The target is a C-type lysozyme inhibitor domain-containing protein from Sphingopyxis.

Target sequence: MSLLLALAMAAAQANDPGPVFDCAIGKKRLTVTQEGGALVYRYGTKQRAGLRMVADAASGRVHYHRTLYPRGEDQTLRFVNGDYSYVVYANWSAPGMGMTEEGSTTEAAYGGLIVLKNGEQLISSRCNGESGDMREWPIFKTLPVDAENLTPTF

Starting minibinder: MKKKQKLSKKQLEKVKRRFRRGMKLDMEDMYLKNGGFKGKGPNEEVVKYFFDYFKERQADLFENEYLTEKEVVEWIKEELKKLKEKYK

Folding the sequences together gives this model.
Amino acid sequence: MSLLLALAMAAAQANDPGPVFDCAIGKKRLTVTQEGGALVYRYGTKQRAGLRMVADAASGRVHYHRTLYPRGEDQTLRFVNGDYSYVVYANWSAPGMGMTEEGSTTEAAYGGLIVLKNGEQLISSRCNGESGDMREWPIFKTLPVDAENLTPTF
Amino acid sequence: MKKKQKLSKKQLEKVKRRFRRGMKLDMEDMYLKNGGFKGKGPNEEVVKYFFDYFKERQADLFENEYLTEKEVVEWIKEELKKLKEKYK
């Protein structure tokens, strides 16, 4: 293996931004990855892959929404499969300036999955612990705005 | 206006609680930055200042009818009274 080939392989691996979203829910793992121009939803275990959905802007089967609160925000990626919507969500609140000393908060981030059928919530599952962070990703700007404007509430 | 997800009573209370917590923090910061609004016009103008601030930034919550103008104005009045007492 030449040194030049080894360097090229290392450089390619170093540019991996990681998953869009990744958390454990019970014994299952929920991930969203960007693969080219598409987002790939996966929810399952190591032993059983579970549900897998691939969607991009052209398909119209994944939508993005951001809801703003004073000092916080919610993000959702809604994957559409027939009558079902699979809503991957991430919530956070910034540490507040002006909170009392006893009321100071650390940044809180959490996420999960909501499954809807024809708009009715069937399942609401939260990530274990504090996992489930989702940052703004450039691909989100290419997605259709979520017409249903979901605000995740637990 | 687009139809939005209808929330249960419990879900709606959680949305309101989250809004109010952040509202109180923002109001305290702005209250202090404006010198407690001393020398400003009537109290109603200060309430409008805060309401306009939140209406603009959290428009989706009002458009979805998760919040009403009346209840937010009442919450602002309550918090402004607390801030005046705290920093009198």

All structures and outcomes described here are computed predictions, and none is a measurement.

## Variant 1: R21M/N64R

Binder R21, on helix 1, grazes target G103, and N64, on helix 2, grazes target N149. The binder bearing R21M/N64R is predicted to engage the target more tightly than the starting design does. M21 lies against target G98 and M99, while R64 hydrogen-bonds to target H65 and leans on L150. Either change could be responsible, and both are carried forward.

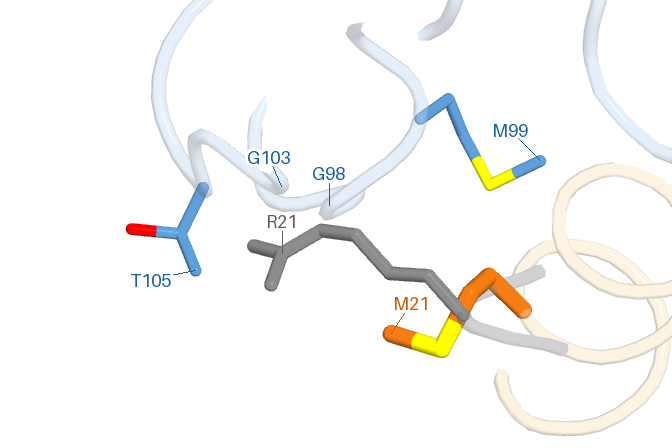
R21M near target G98, M99, G103 and T105, with the old side chain gray, the new one orange and target residues blue. Here and below, any dashes link polar atoms that lie close in one sampled model; the text counts only contacts that most of the models share.

## Variant 2: Q58N

Binder Q58, on helix 2, rests against target L68, Y69 and P70. When you put in Q58N, predicted affinity holds about level. The shorter amide still reaches Y69 and P70 and hydrogen-bonds to the L68 backbone, probably an even trade. The change is not kept.

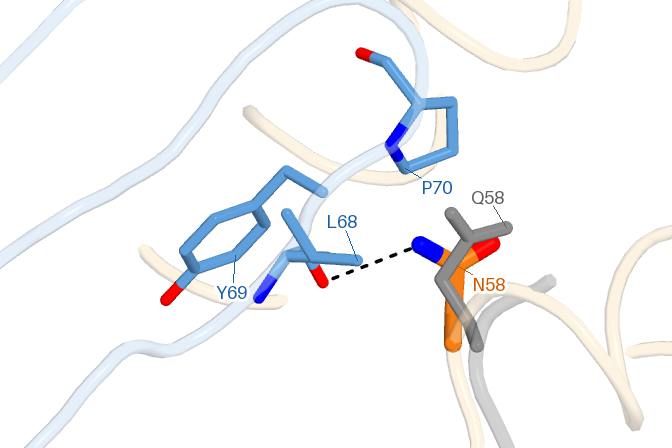
Q58N beside target L68, Y69 and P70.

## Variant 3: L7E/R18D

Binder L7, in the N-terminal loop, brushes target L150. R18, on helix 1, contacts target Y69, M99 and F154, forms a salt bridge with D74, and hydrogen-bonds to S93 and the backbones of E73 and W92. L7E/R18D is a large predicted loss for binding and is dropped. No reliable complex emerges. I suspect the short, acidic D18 cannot replace arginine's network, though L7E may contribute.

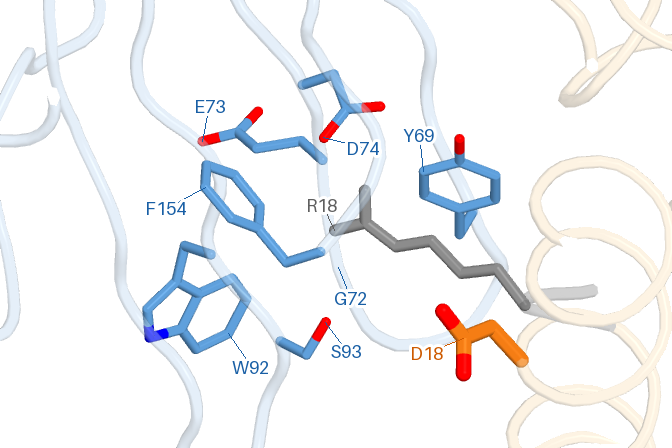
R18D with target Y69, E73, D74, W92, S93 and F154.

## Variant 4: R18Y/F19L

Here R18 changes along with its binder neighbour F19, which sits against target P70. Following R18Y/F19L, the complex shows severely impaired binding in the model, and the pair is discarded. The binder cannot be placed with confidence. Tyrosine lacks arginine's charge and spread of hydrogen-bond donors, and leucine removes an aromatic face from the proline; either could matter.

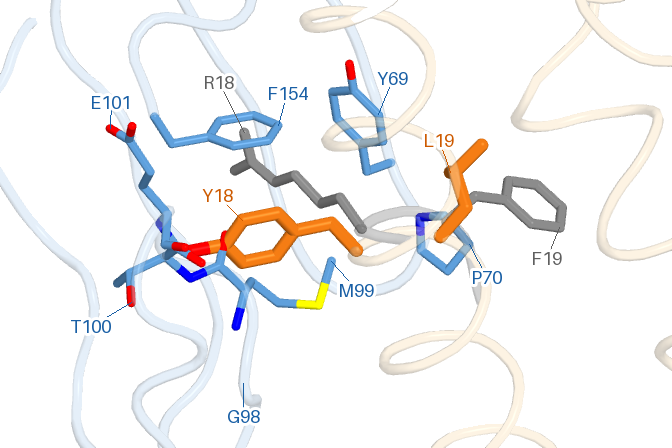
R18Y/F19L laid onto the earlier pose, near target Y69, P70, M99 and F154.

## Variant 5: R18E/Q58V

This pair alters binder R18, the partner of target D74, and Q58, which lies along target L68 to P70. The variant is predicted to engage the target less tightly than the best design so far, and is set aside. E18 retains only Y69, and V58 loses L68. Binder K14 now pairs with target D74, Q5 hydrogen-bonds to the target N149 backbone, and Q11 meets target T153, which may cushion the loss.

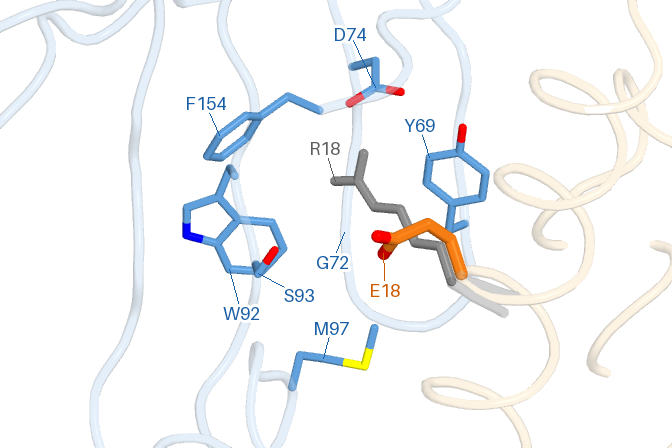
R18E with target Y69, D74, W92, S93 and F154.

## Variant 6: L25D/R57E

Binder L25, on helix 1, nestles against target R71 and M97, while R57, on helix 2, skims target L68. With L25D/R57E, predicted affinity falls, so neither is kept. D25 touches R71 without forming a salt bridge and loses M97, while E57 remains marginal. The lost hydrophobic contact is the likelier cause.

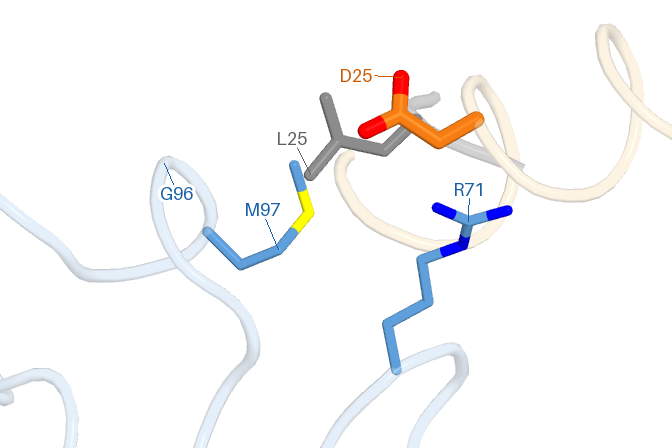
L25D beside target R71, G96 and M97.

## Variant 7: G22V/D26Y

On helix 1, binder G22 lightly touches target P70, R71 and M97, and D26 forms a salt bridge with R71. G22V/D26Y is a large computed loss for binding and is rejected. The model finds no dependable arrangement. Valine may crowd a close approach that glycine permits, and tyrosine cannot supply the charge that pairs with R71.

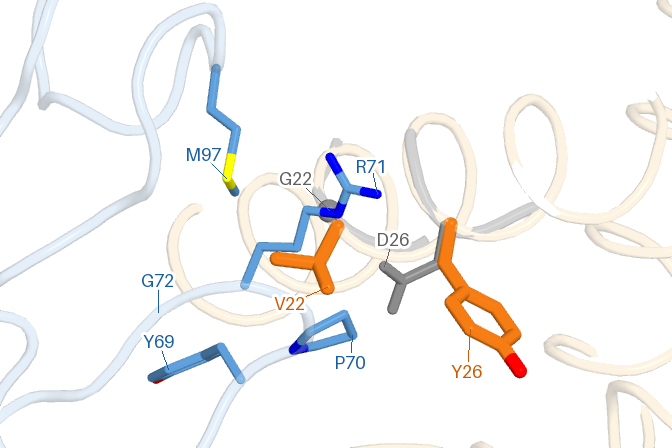
G22V/D26Y laid onto the earlier pose, near target P70, R71 and M97.

## Variant 8: Q5Y

Binder Q5, in the N-terminal loop, lies against target E148. Following Q5Y, the complex shows essentially unchanged predicted binding. The tyrosine rests on target A147 instead, apparently swapping one peripheral contact for another. Glutamine stays.

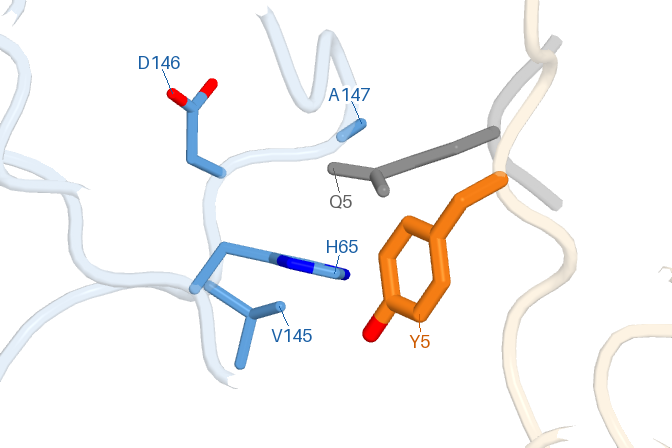
Q5Y near target H65, D146 and A147, with the old binder laid onto the new pose.

## Variant 9: Q11L/R18L

Binder Q11, on helix 1, contacts target P152, and R18 has its polar network around target D74, W92 and S93. The binder bearing Q11L/R18L is predicted to engage the target far less tightly than the best design so far, and is dropped. It has no trustworthy docked position. Leucine could mimic arginine's aliphatic stem but none of its side-chain hydrogen bonds; Q11L's share is unknown.

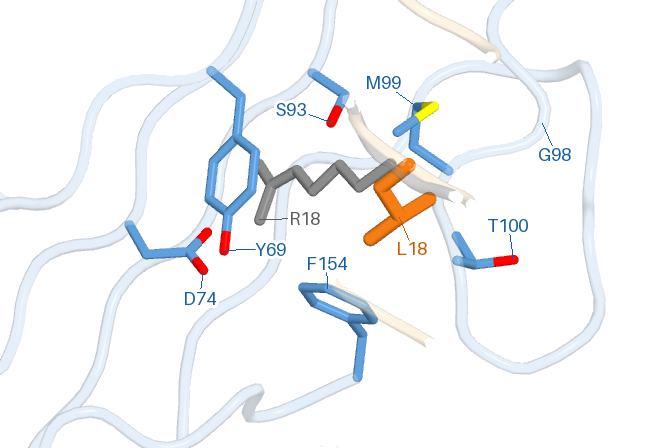
R18L laid onto the earlier pose, near target Y69, D74, S93 and F154.

## Variant 10: R18N/L25V

Binder R18 reaches toward target W92 and S93, and L25 covers target R71 and M97. When you shorten both with R18N/L25V, predicted affinity falls sharply, and the pair is discarded. The modelled complex is too uncertain to read. Asparagine can donate hydrogen bonds, but probably lacks the reach needed here, and valine may cover less of the target.

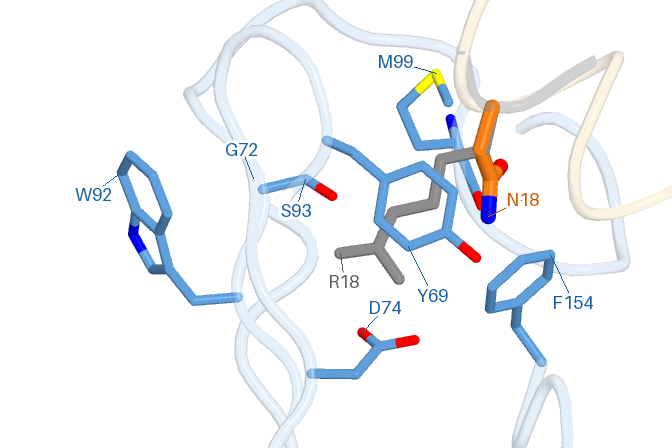
R18N laid onto the earlier pose, near target Y69, D74, W92 and S93.

## Variant 11: R17K

Binder R17, on helix 1, only brushes target T100 and E101. R17K is a predicted gain for binding and joins R21M/N64R in the best design so far. K17 makes no persistent target contact, and binder R64 loses its hydrogen bond to target H65, so the contacts do not explain the gain.

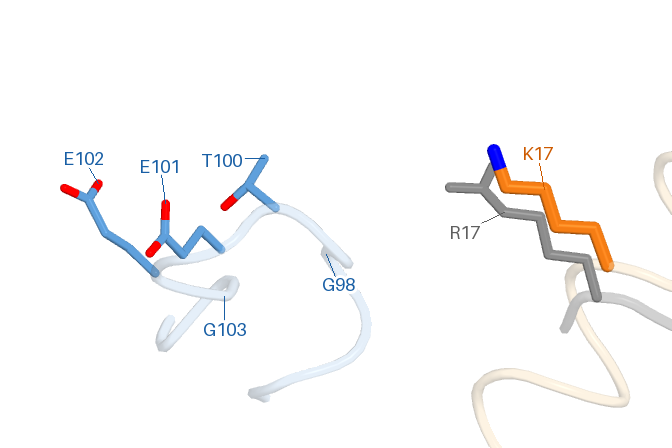
R17K near target T100, E101 and E102.

## Variant 12: M21F/R64N

Binder M21 now rests on target M97, while R64 hydrogen-bonds to the target D146 backbone and touches L150. Following M21F/R64N, the complex shows impaired predicted binding, and neither change is kept. F21 spreads over target A94 to M97, but N64 has no lasting partner. The binder shifts, gaining contacts with target Y69 and M97 while losing others with P152, F154 and N91. Either the bulky ring or the missing arginine could be the cause.

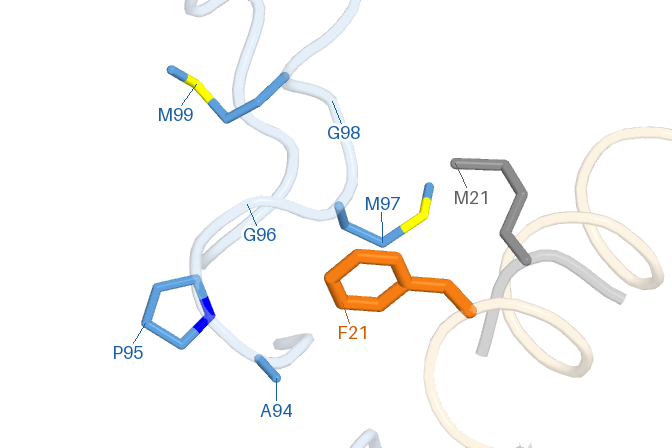
M21F beside target A94, P95, G96 and M97.

## Variant 13: Q11L/G22V

Binder Q11 touches target P152, and G22 sits lightly against target P70, R71 and M97. This variant is predicted to engage the target far less tightly than the best design so far, and is rejected. No credible binding mode appears. Both variants containing G22V fare badly, consistent with crowding, but so do both containing Q11L, and neither change is tested alone.

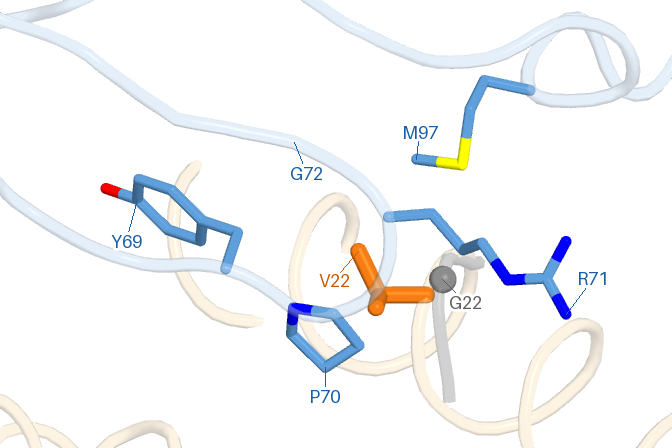
G22V laid onto the earlier pose, near target P70, R71 and M97.

## Variant 14: Q5V/R18Q

At this stage binder Q5 touches target N149, and R18 lies against target Y69 and F154, hydrogen-bonding to N91 and the W92 backbone. With Q5V/R18Q, predicted affinity falls steeply, so the pair is dropped. V5 meets target L150. Q18 keeps Y69 and hydrogen-bonds to N91 and S93, but loses W92 and F154. Binder Q11, R64 and Y66 also lose contacts with the target's C-terminal stretch. A neutral amide seems an incomplete substitute for arginine, although V5 may share the blame.

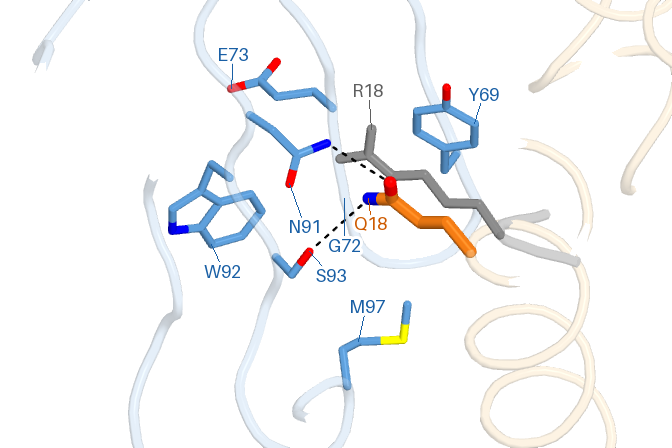
Q18 in place of R18, with target Y69, N91, W92 and S93.

## Variant 15: F19W/K24I

Binder F19 sits against target P70, while K24, also on helix 1, has no regular target partner. F19W/K24I is a predicted loss for binding and is not kept. W19 touches both Y69 and P70, binder L61 gains target T67, and I24 stays out of contact. The added contacts do not account for the loss; perhaps the larger ring fits less comfortably.

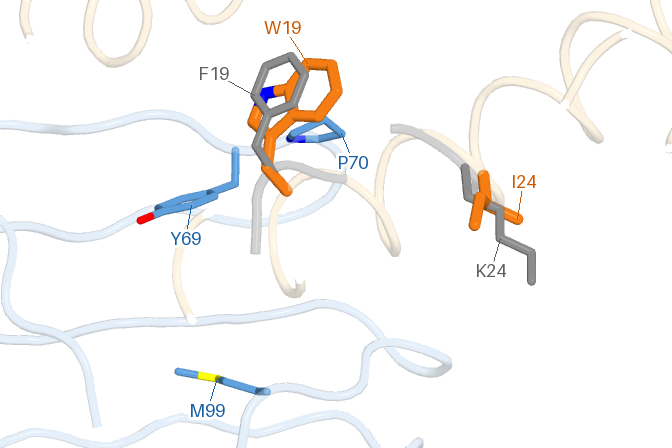
F19W/K24I with target Y69, P70 and M99.

## Variant 16: M21Q/Y87L

Binder M21 contacts target M97, and Y87, on helix 3, makes no sustained target contact. Following M21Q/Y87L, the complex shows improved predicted binding, and both changes are carried forward. Q21 still lies against M97, and L87 remains off the interface. Binder R64 and Y66 trade target L150 for H65 and N149 respectively, and the binder Q5 backbone hydrogen-bonds to N149. That resettling may help, but cannot be assigned to either change.

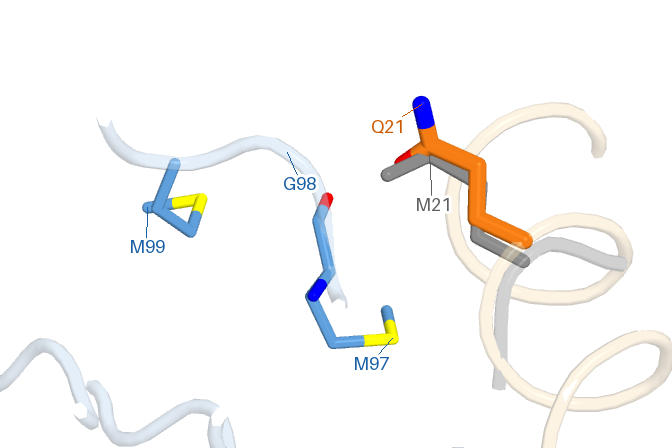
M21Q beside target M97, G98 and M99.

## Variant 17: V15I/Q58N

Binder V15, on helix 1, grazes target Y69, P152 and F154, and Q58 rests along target L68 to P70. The binder bearing V15I/Q58N is predicted to engage the target less tightly than the best design so far, and is set aside. I15 presses on Y69, N58 again hydrogen-bonds to the L68 backbone, and binder R18 gains a salt bridge with target D74. These contacts do not explain the loss. Since Q58N alone was about neutral in an earlier design, the bulkier isoleucine is my suspect.

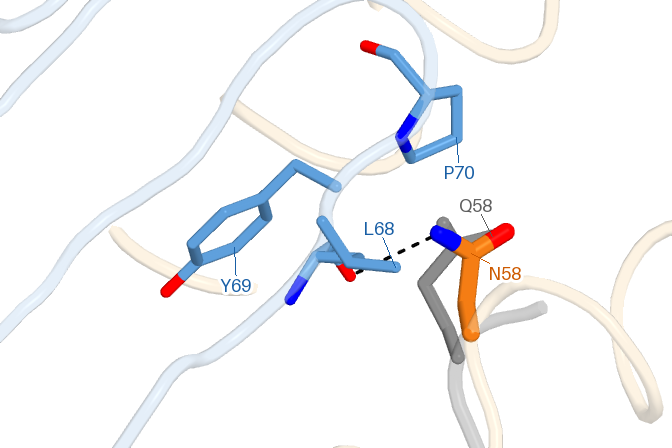
Q58N with target L68, Y69 and P70.

## What the target wants

The best design overall is variant 16, carrying R17K/R21Q/N64R/Y87L relative to the start. It is predicted to bind far better than the starting design, with a confidently modelled interface.

Final sequence: MKKKQKLSKKQLEKVKKRFRQGMKLDMEDMYLKNGGFKGKGPNEEVVKYFFDYFKERQADLFEREYLTEKEVVEWIKEELKKLKEKLK

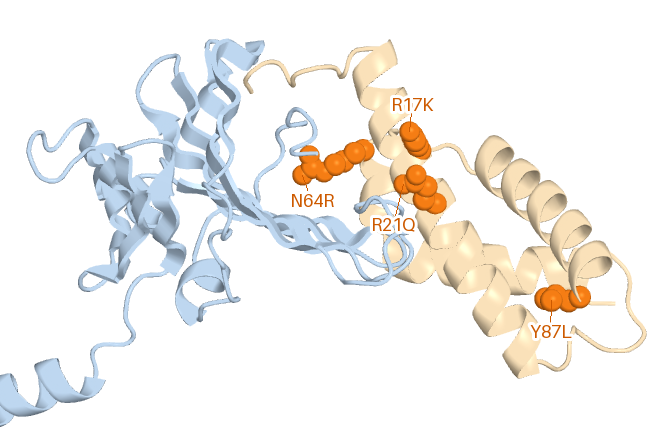
The final complex, target pale blue and binder pale orange, with side chains that differ from the start as orange spheres.

Above all, the predictions favor arginine at binder position 18, where its long side chain lies against target Y69 and F154 and hydrogen-bonds to N91, S93 and the W92 backbone. Every variant replacing it fares worse, although each also carries another change.

Around target Y69 and P70, they favor binder F19, F54 and L61, with an amide at 58. Target R71 is served by acidic binder D26 and D29, and by hydrophobic L25, which also covers target M97. Glutamine or methionine at binder position 21 can contact that same methionine.

At the edge, binder R64 hydrogen-bonds to target H65, N149 and nearby backbone, supported by binder D60 and Y66, while binder Q11 and K14 hold target P152 and F154. Lysine is favored over arginine at binder position 17, for reasons the contacts leave open.

The predictions discourage shortening binder L25, removing the charge of D26, or adding bulk at binder positions 15, 19 and 22 or a ring at 21, though all these cautions rest on paired changes. Extra contact alone does not reliably improve predicted binding to this target.